Fitting a Nanobody Loop Between a Greasy Helix and an Exposed Strand

Some protein surfaces ask a binder to do two jobs at once. This one, on the UPF0102 protein UX98_C0014G0012 from the Parcubacteria group, pairs a helix with a neighboring strand. The helix offers oily side chains with polar ones beside them, while the strand presents backbone groups that can hydrogen-bond. A binder has to bury grease without leaving polar groups unsatisfied. The binder here is a nanobody, a single antibody domain that reaches its target largely through flexible loops called CDRs.

Every structure and every outcome below comes from computation, with binding judged by a model's scoring of the interface and nothing measured in a laboratory. Residues are numbered sequentially along each chain shown.

Target sequence: MWWGKDPILPDWNSRKAVGQWGEEVAALYLKNKGYIIVARHWTHRIGELDIVTRGKDGRIIFVEVKTRTSNRFGSPEDAIGPWKQERLRRTANVYMLKNRLQDVPYQIDSVAVIYDYALKQTTIRHLENVINADR
Starting nanobody: EVKLVESGGGLVQPGGSLRLSCAASGSITSFDSMGWYRQTPGKQRDLVADISSGGSTKYGDSVKGRFTISRDNTKNTVYLQMNSLKPEDTAVYYCYGSILRFIYYWGQGTQVTVSS

The predicted pose of the binder on its target:
């Protein structure tokens, strides 16, 4: 039985450390779900992709990661604004083209990694297919 | 998506019993552990009971001997049998499931009120 440590908590005063911690937690969550991590921090001049995965059915799943802290039950809905939605969709299309995946379906998911100070626990909110990938 | 749905809460007299159930559905087919926390207004959530996929149990000190947790792994369901209920057991009871021992999923809560 593996009793490895939970991911080490970040310096909460460092936005970079918090962001890195959140992405690492999201990656562990996605692997546990059965997804294969294909790329992380993929960067192109038009935008960035946080995590690129391949799902169980072969679909490419782009995951936008948000990291937050909360000391209350529930959090406001983490909507991705219209500009960010458009940018993610365009960047995803570029990724698919550059990797010769034009015939592979894809979707864009959102993963919120939430550390609850009151419970000292990590919660994941995974919203699937939050941006329409059509045409 | 993962959803946890609690049931079985309600009003009961001191000394009475209730059985809570919590069914998990969605994309996660098993949890490393499932269990219950409870919360009274203005206070932090307290661990009530936890059960691992292998059947190991853990109880909060105030409920040992009175509450029994069990799970049906084939239904992704956890149960809490609450006997000899006391007014201080009055709280909202939250079901949870965890993976990797540090990622938690929570139900919406069910009210248990112990009052004469």
């Amino acid at each position: 039985m593996w009793w490895g440590k939970d991911p080490i908590l970040p310096d909460w005063n460092s936005r970079k450390a918090v962001g890195q911690w959140g992405e690492e937690v999201a990656a562990l969550y996605l692997k546990n779900k059965g997804y294969i991590i294909v790329a992380r921090h993929w960067t192109h001049r038009i935008g960035e992709l946080d995590i690129v995965t391949r799902g169980k059915d072969g679909r490419i799943i782009f995951v936008e990661v948000k990291t937050r802290t909360s000391n209350r039950f529930g959090s406001p809905e983490d909507a991705i604004g219209p500009w960010k939605q458009e940018r993610l969709r365009r960047t995803a299309n570029v990724y698919m083209l550059k990797n010769r995946l034009q015939d592979v379906p894809y979707q864009i998911d959102s993963v919120a990694v939430i550390y609850d100070y009151a419970l000292k626990q990590t919660t994941i909110r995974h919203l699937e297919n939050v941006i329409n990938a059509d045409r | 998506e993962v959803k946890l749905v609690e049931s079985g809460g309600g009003l009961v007299q001191p000394g009475g019993s209730l059985r809570l159930s919590c069914a998990a559905s969605g994309s996660i087919t098993s949890f490393d552990s499932m269990g219950w926390y409870r919360q009274t207004p203005g206070k932090q959530r307290d661990l009530v009971a936890d059960i691992s996929s292998g059947g190991s149990t853990k109880y909060g000190d105030s409920v040992k001997g009175r509450f029994t947790i069990s799970r049906d792994n084939t239904k992704n369901t956890v149960y809490l049998q609450m006997n000899s209920l006391k007014p201080e057991d009055t709280a909202v009871y939250y079901c949870y499931g965890s993976i990797l021992r540090f990622i938690y999923y929570w139900g919406q809560g069910t009210q248990v009120t112990v009052s004469s």

In the starting model, CDR3 does most of the work. The binder's Ile99, Leu100, Phe102 and Ile103 lie against the target's helix and its surroundings, and Tyr104 pairs with the strand through its backbone. This design is the first incumbent.

1. Imagine a candidate that differs from the incumbent by three substitutions: aspartate in place of Ser27, glycine in place of Arg101 and aspartate in place of Ile103. How would its affinity compare? In the incumbent, Ser27 in CDR1 hydrogen-bonds to the target's Lys33, Arg101 sits loosely near Gly4, Lys5 and Asp6, and Ile103 packs against Tyr29 and Ile124. Predicted affinity is lower, so the incumbent stays. The model gives no reliable placement for the new residues. A charged aspartate probably suits the oily surroundings of position 103 poorly, but the three effects can't be separated.

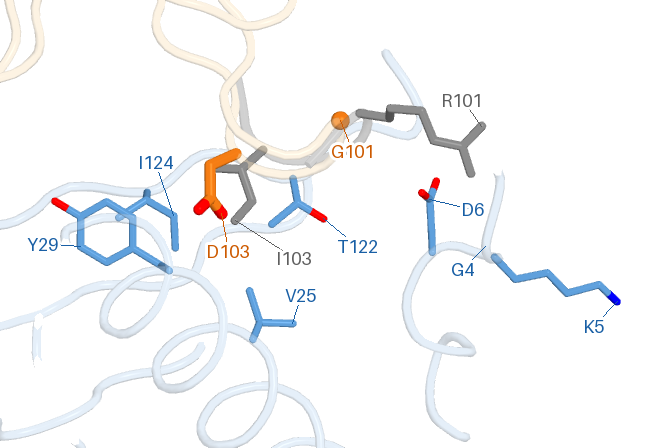
Aspartate in place of Ile103 and glycine in place of Arg101, laid onto the earlier pose, with old side chains gray, new ones orange and target residues including Asp6, Tyr29 and Ile124 blue. Each close-up shows one of several predicted models, with close polar atoms joined by dashes; the description keeps to bonds found in a majority of the models.

2. Would you expect threonine in place of Ile103, on its own, to help the binder engage the target? The isoleucine spans the target's helix and strand, touching Tyr29 and Ile124. The prediction is that threonine hinders engagement, and the incumbent is kept. No dependable pose is available for it. Threonine is smaller and more polar than isoleucine, so a loss of hydrophobic contact is the likely reason.

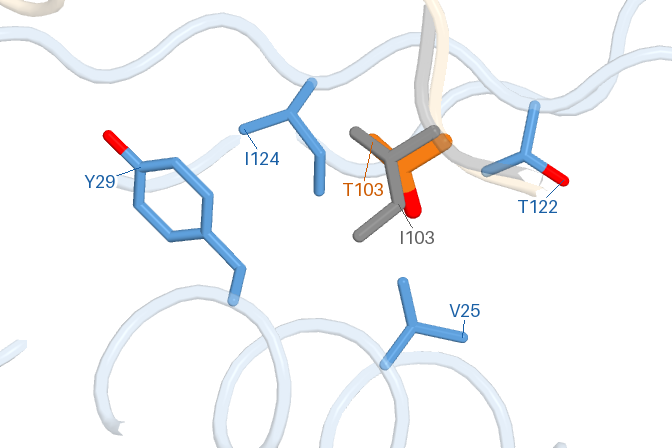
Threonine in place of Ile103, near the target's Val25, Tyr29, Thr122 and Ile124.

3. Do tryptophan in place of Ser27 and glutamine in place of Tyr104 leave the binder holding the target better or worse than the incumbent? Ser27 supplies the hydrogen bond to the target's Lys33. Tyr104, in CDR3, packs on Gln121 and pairs backbone to backbone with Thr122. The model predicts worse binding, and the incumbent remains. Neither new side chain is placed with confidence. Glutamine gives up an aromatic ring, which may matter, though the tryptophan could equally be responsible.

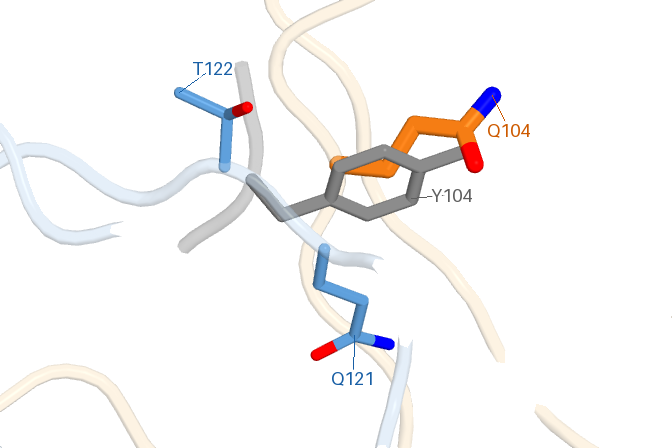
Glutamine in place of Tyr104, beside the target's Gln121 and Thr122.

4. Is a candidate with valine in place of Phe102, valine in place of Ile103 and phenylalanine in place of Tyr104 a stronger binder than the incumbent? Phe102 packs against the target's Asp6, Pro7 and Val25, while Ile103 and Tyr104 hold the contacts already described. It is predicted to be weaker, and the incumbent is unchanged. The new contacts can't be read with any certainty. All three replacements are hydrophobic, but valine is smaller than either residue it replaces, so lost contact area is a plausible cause.

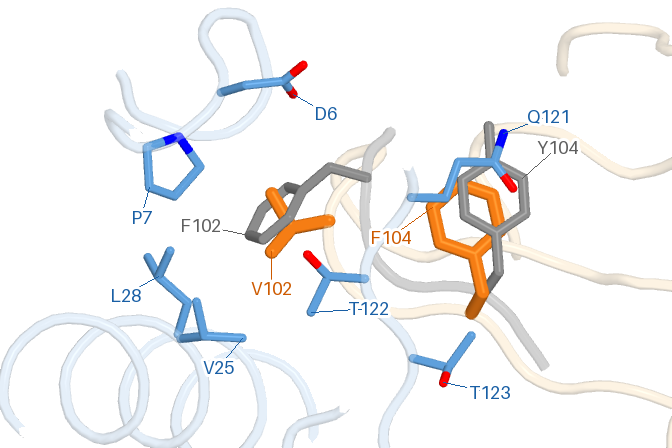
Valine in place of Phe102 and phenylalanine in place of Tyr104, near the target's Pro7, Val25, Gln121 and Thr122.

5. Does glutamine in place of Arg101 represent an improvement in binding? The arginine sits in CDR3 and makes only slight contact with the target's Gly4, Lys5 and Asp6. The computed answer is a regression, and Arg101 is retained. The model doesn't settle on a clear position for the glutamine. Glutamine lacks arginine's positive charge, which may have been useful near the acidic Asp6, but contacts this light don't fully explain the result.

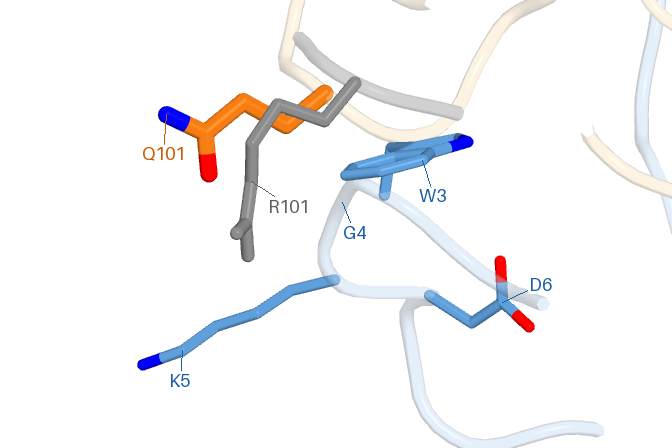
Glutamine in place of Arg101, near the target's Trp3, Gly4, Lys5 and Asp6.

6. Is a candidate with glycine in place of Leu100 and glutamine in place of Ile103 going to bind the target worse? Leu100 packs on the helix residues Leu28 and Asn32, and Ile103 covers Tyr29 and Ile124. Yes, worse binding is predicted, and neither substitution is carried forward. The variant's pose is too uncertain to interpret. The pair removes one hydrophobic side chain altogether and makes another polar, which probably costs burial at both points.

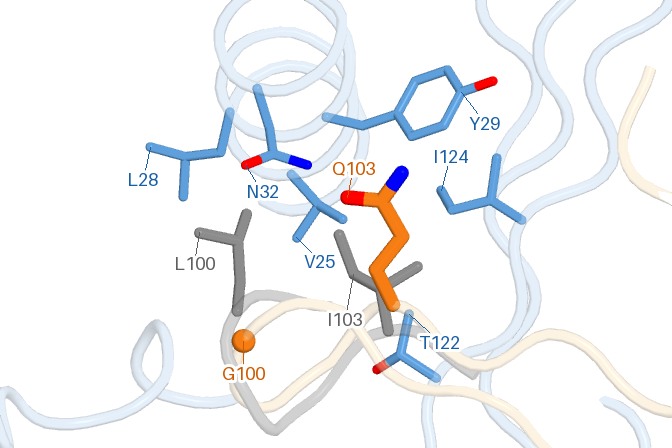
Glycine in place of Leu100 and glutamine in place of Ile103, laid onto the earlier pose, near the target's Val25, Leu28, Tyr29 and Asn32.

7. Imagine a version that differs from the incumbent only by leucine in place of Phe102. How would its affinity compare? The phenylalanine rests on the target's Asp6, Pro7 and Val25. Affinity is predicted to be lower, so Phe102 stays. The leucine's own contacts are not resolved with confidence. Leucine is still hydrophobic but lacks an aromatic ring, which suggests that the ring's size and shape matter here.

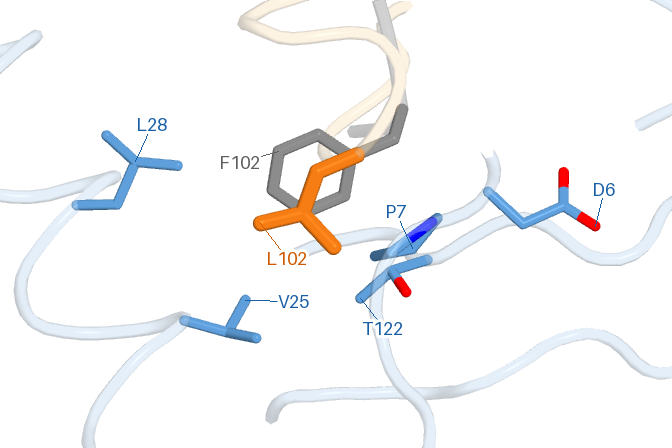
Leucine in place of Phe102, near the target's Asp6, Pro7, Val25 and Leu28.

8. Would you expect leucine in place of Ile99, isoleucine in place of Leu100 and tyrosine in place of Phe102 to help? Ile99 packs on the target's Tyr29, Leu100 on Leu28 and Asn32, and Phe102 on Asp6, Pro7 and Val25. The model expects these changes to hinder engagement, and the incumbent holds. It offers no firm pose for them. Each substitution is conservative, so the loop may be sensitive to side-chain shape, but which one does the damage is unknown.

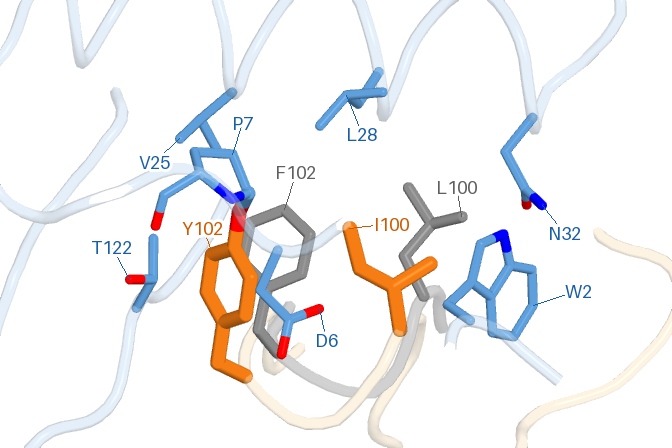
Tyrosine in place of Phe102 and isoleucine in place of Leu100, near the target's Pro7, Val25, Leu28 and Asn32.

9. Does isoleucine in place of Tyr105 leave the binder holding the target better or worse? Tyr105, near the end of CDR3, only grazes the target's Tyr29 and Ile124. Binding is predicted to be far better, and this candidate becomes the incumbent. Ile105 itself touches the target as lightly as the tyrosine did. The differences are in its neighbors: Ile99 now reaches Asn32, Phe102 reaches Leu28 and Ile103 reaches Val25, while Leu100 loses Asn32. A smaller, fully hydrophobic side chain may let the loop settle better against the helix.

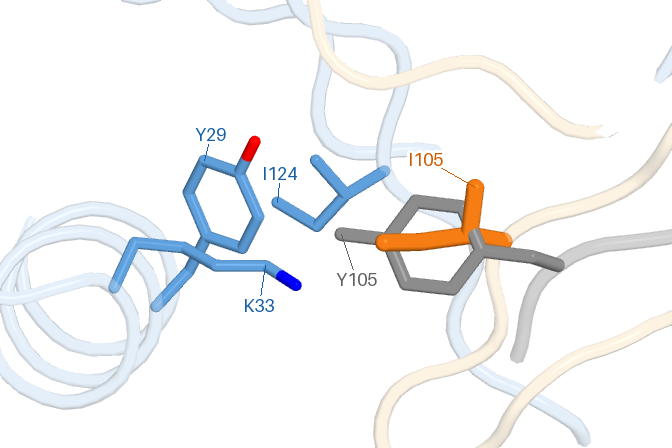
Isoleucine in place of Tyr105, near the target's Tyr29, Lys33 and Ile124.

10. Is the candidate with histidine in place of Tyr104 a stronger binder than the new incumbent? Here Tyr104 packs on the target's Gln121 and pairs through its backbone with Thr122 and Ile124. It is predicted to be stronger, and the histidine is carried forward. His104 keeps those contacts, and its side chain adds a hydrogen bond to the backbone of Thr122. Elsewhere, the binder's Glu1 forms a salt bridge with Arg125, Val2 packs on Glu128, and Ser27 regains a hydrogen bond to Lys33. The extra polar contacts probably account for the gain.

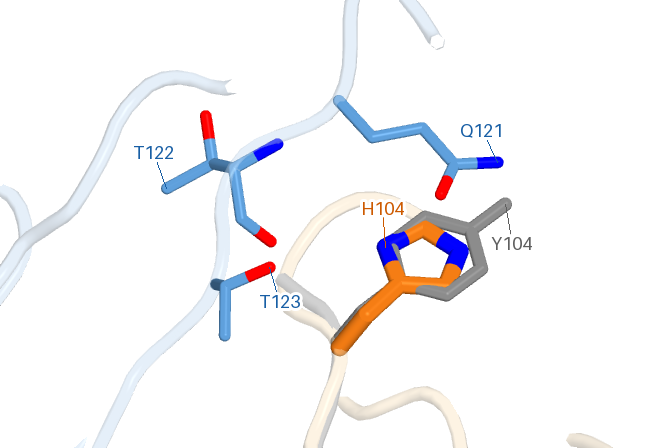
Histidine in place of Tyr104, beside the target's Gln121, Thr122 and Thr123.

11. Do histidine in place of Phe102 and tyrosine in place of Ile103 represent an improvement? In the incumbent, Phe102 packs on the target's Asp6, Pro7, Val25 and Leu28, and Ile103 on Val25, Tyr29 and Ile124. The prediction is a large regression, and both substitutions are dropped. No convincing pose emerges. Histidine is more polar than phenylalanine, and tyrosine is bulkier than isoleucine, so both may fit this oily region poorly. Their shares of the loss are unknown.

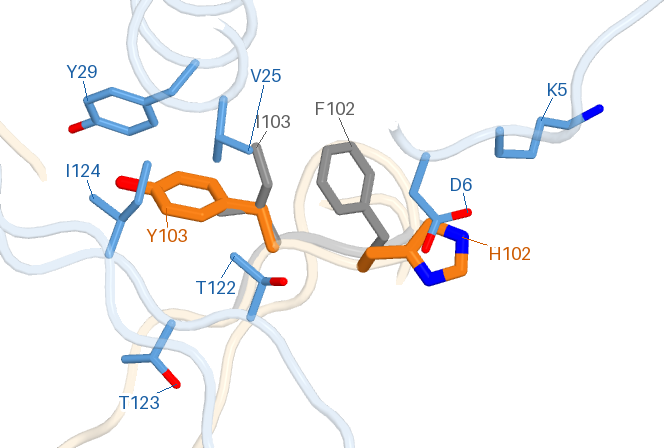
Histidine in place of Phe102 and tyrosine in place of Ile103, laid onto the earlier pose, near the target's Val25, Tyr29, Thr122 and Ile124.

12. Is a candidate with asparagine in place of Thr29 and tyrosine in place of Leu100 going to bind worse? Thr29, in CDR1, packs on the target's Lys33, and Leu100 on Leu28 and Asn32. No, better binding is predicted, and both changes join the incumbent. Asn29 now hydrogen-bonds to Asn32 and to the backbone of Tyr29, while Tyr100 covers the same two residues as the leucine. Ser30 also gains a backbone hydrogen bond to Asn32. Asparagine's polarity suits this end of the helix, though the pair was only tried together.

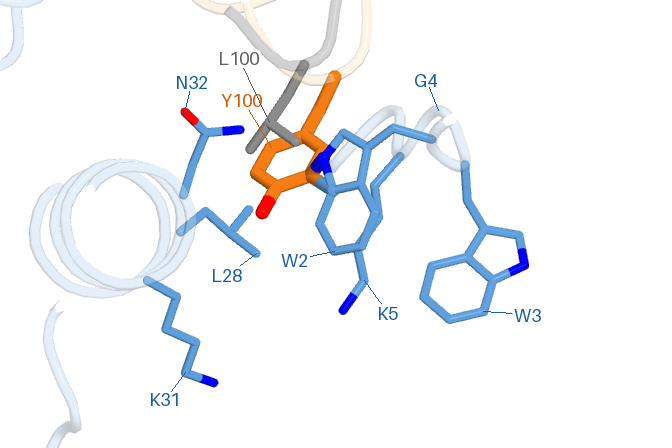
Tyrosine in place of Leu100, near the target's Trp3, Leu28, Lys31 and Asn32.

13. Imagine a version with threonine in place of Ile28, lysine in place of Ser98 and tyrosine in place of His104. How would its affinity compare? Ile28 only brushes the target's Lys33, Ser98 has no lasting target contact, and His104 packs on Gln121 and pairs with the strand backbone. Affinity is predicted to be higher, and this candidate takes over. Thr28 hydrogen-bonds to the backbone of Lys33, and Tyr104 to Gln121, while Lys98 still has no steady contact. The new hydrogen bonds may explain the gain, but the credit can't be divided.

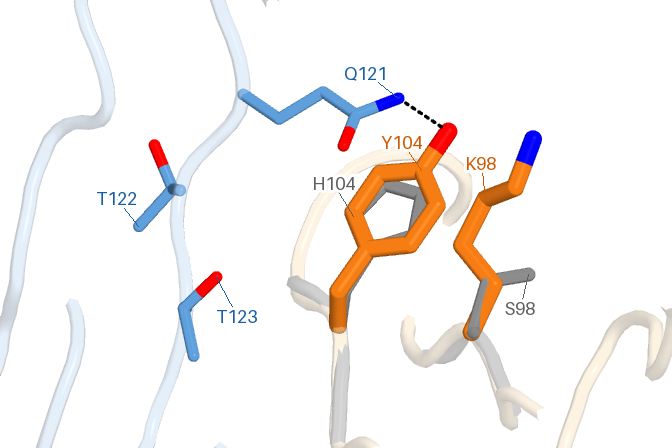
Tyrosine in place of His104 and lysine in place of Ser98, near the target's Gln121, Thr122 and Thr123.

14. Would you expect tryptophan in place of Tyr100 to help? The tyrosine packs on the target's Leu28 and Asn32. Engagement is predicted to be essentially unaffected, so the incumbent keeps its tyrosine. Trp100 packs on the same residues and adds a side-chain hydrogen bond to the backbone of Leu28. That extra bond brings no visible benefit, and the contacts don't show why. Either large aromatic seems to serve.

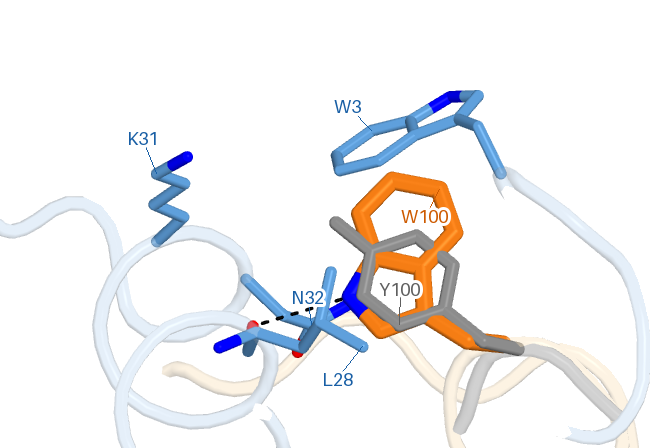
Tryptophan in place of Tyr100, near the target's Trp3, Leu28, Lys31 and Asn32.

15. Do glutamate in place of Thr28, arginine in place of Ile103 and glutamine in place of Tyr104 leave the binder better or worse off? Thr28 hydrogen-bonds to the backbone of the target's Lys33, Ile103 packs on Val25 and Ile124, and Tyr104 engages Gln121 and the strand. Binding is predicted to be far worse, and the incumbent stands. The variant's contacts can't be trusted. Placing a charged arginine among hydrophobic residues is a likely problem, but three changes arrive together.

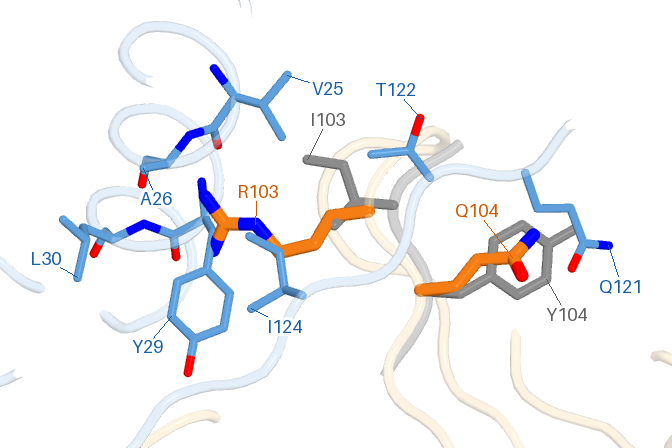
Glutamine in place of Tyr104 and arginine in place of Ile103, laid onto the earlier pose, near the target's Val25, Tyr29, Gln121 and Ile124.

16. Is the candidate with only glutamine in place of Tyr104 a stronger binder than the incumbent? The tyrosine hydrogen-bonds to the target's Gln121, packs on it, and pairs through its backbone with Thr122 and Ile124. It is predicted to be weaker, so Tyr104 stays. Gln104 keeps the packing and the backbone pairing but loses the side-chain hydrogen bond, and the binder's Arg45 no longer packs on Leu119. Losing the aromatic ring and that bond probably explains the drop.

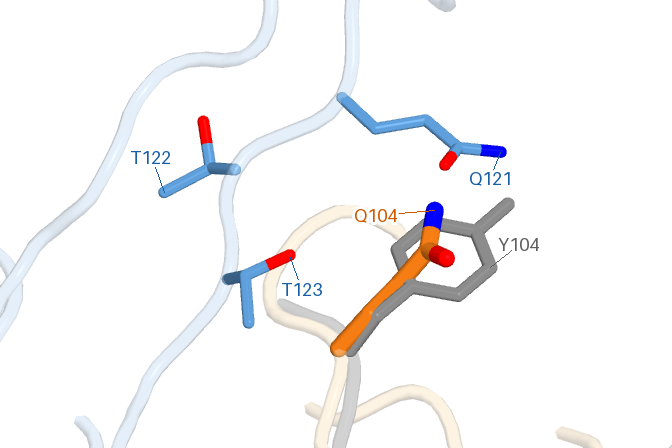
Glutamine in place of Tyr104, beside the target's Gln121, Thr122 and Thr123.

17. Do histidine in place of Ser30 and asparagine in place of Ile99 represent an improvement? Ser30 makes a backbone hydrogen bond to the target's Asn32, and Ile99 packs on Tyr29 and Asn32. The prediction is a large regression, and the incumbent is kept. The model can't place either new residue securely. Asparagine is polar where isoleucine offered a hydrophobic surface, which may account for much of the loss, although the histidine can't be excluded.

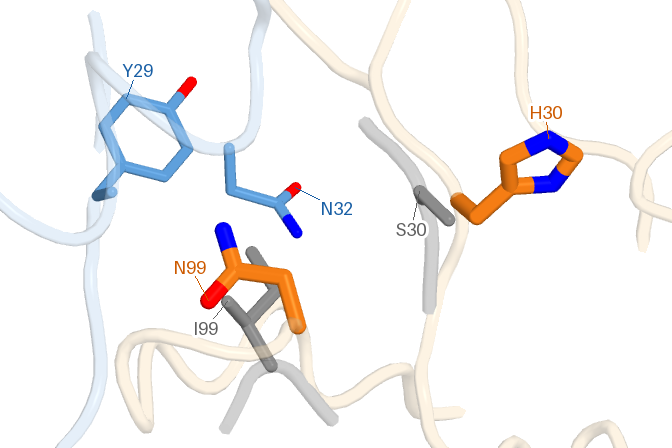
Asparagine in place of Ile99 and histidine in place of Ser30, laid onto the earlier pose, near the target's Tyr29 and Asn32.

The overall best is therefore the candidate from paragraph 13, predicted to bind far better than the starting design. It carries Thr28, Asn29, Lys98, Tyr100 and Ile105, with Tyr104 back to its original identity.

Final nanobody: EVKLVESGGGLVQPGGSLRLSCAASGSTNSFDSMGWYRQTPGKQRDLVADISSGGSTKYGDSVKGRFTISRDNTKNTVYLQMNSLKPEDTAVYYCYGKIYRFIYIWGQGTQVTVSS

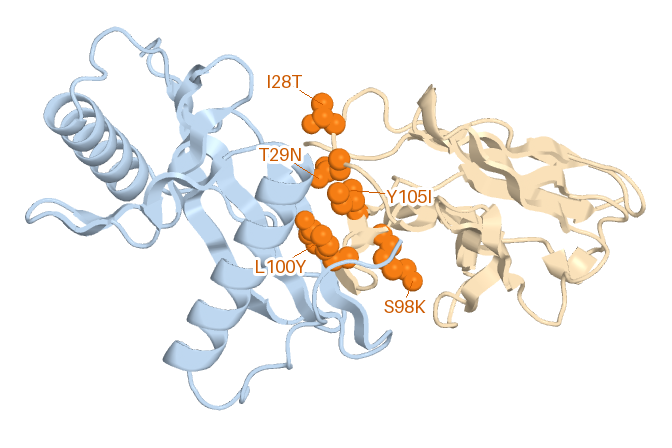
The whole final complex, with the target pale blue, the binder pale orange, and side chains that differ from the start shown as orange spheres.

What does this target want from a binder? The predictions favor a hydrophobic CDR3 core against the helix. Position 103 is best left as isoleucine: threonine alone weakens predicted binding, and every other replacement appeared in a losing combination. Position 102 favors phenylalanine, since even leucine falls short. Ile99 looks worth keeping too, though it was only changed alongside other residues. At position 100 a large aromatic works well, with tyrosine and tryptophan about equal, and at 105 a compact isoleucine is strongly preferred to tyrosine.

Against the strand, position 104 favors a ring that can also hydrogen-bond. Histidine and tyrosine both appear in improved designs, while glutamine alone is weaker. Around the helix's Asn32 and Lys33, small polar CDR1 residues such as Thr28 and Asn29 fit the predicted contacts, although neither was tested alone. Arg101 also seems worth keeping, despite its light contacts.

What the predictions advise against is polar or charged side chains at the buried CDR3 positions, and trimming the large residues that cover the helix.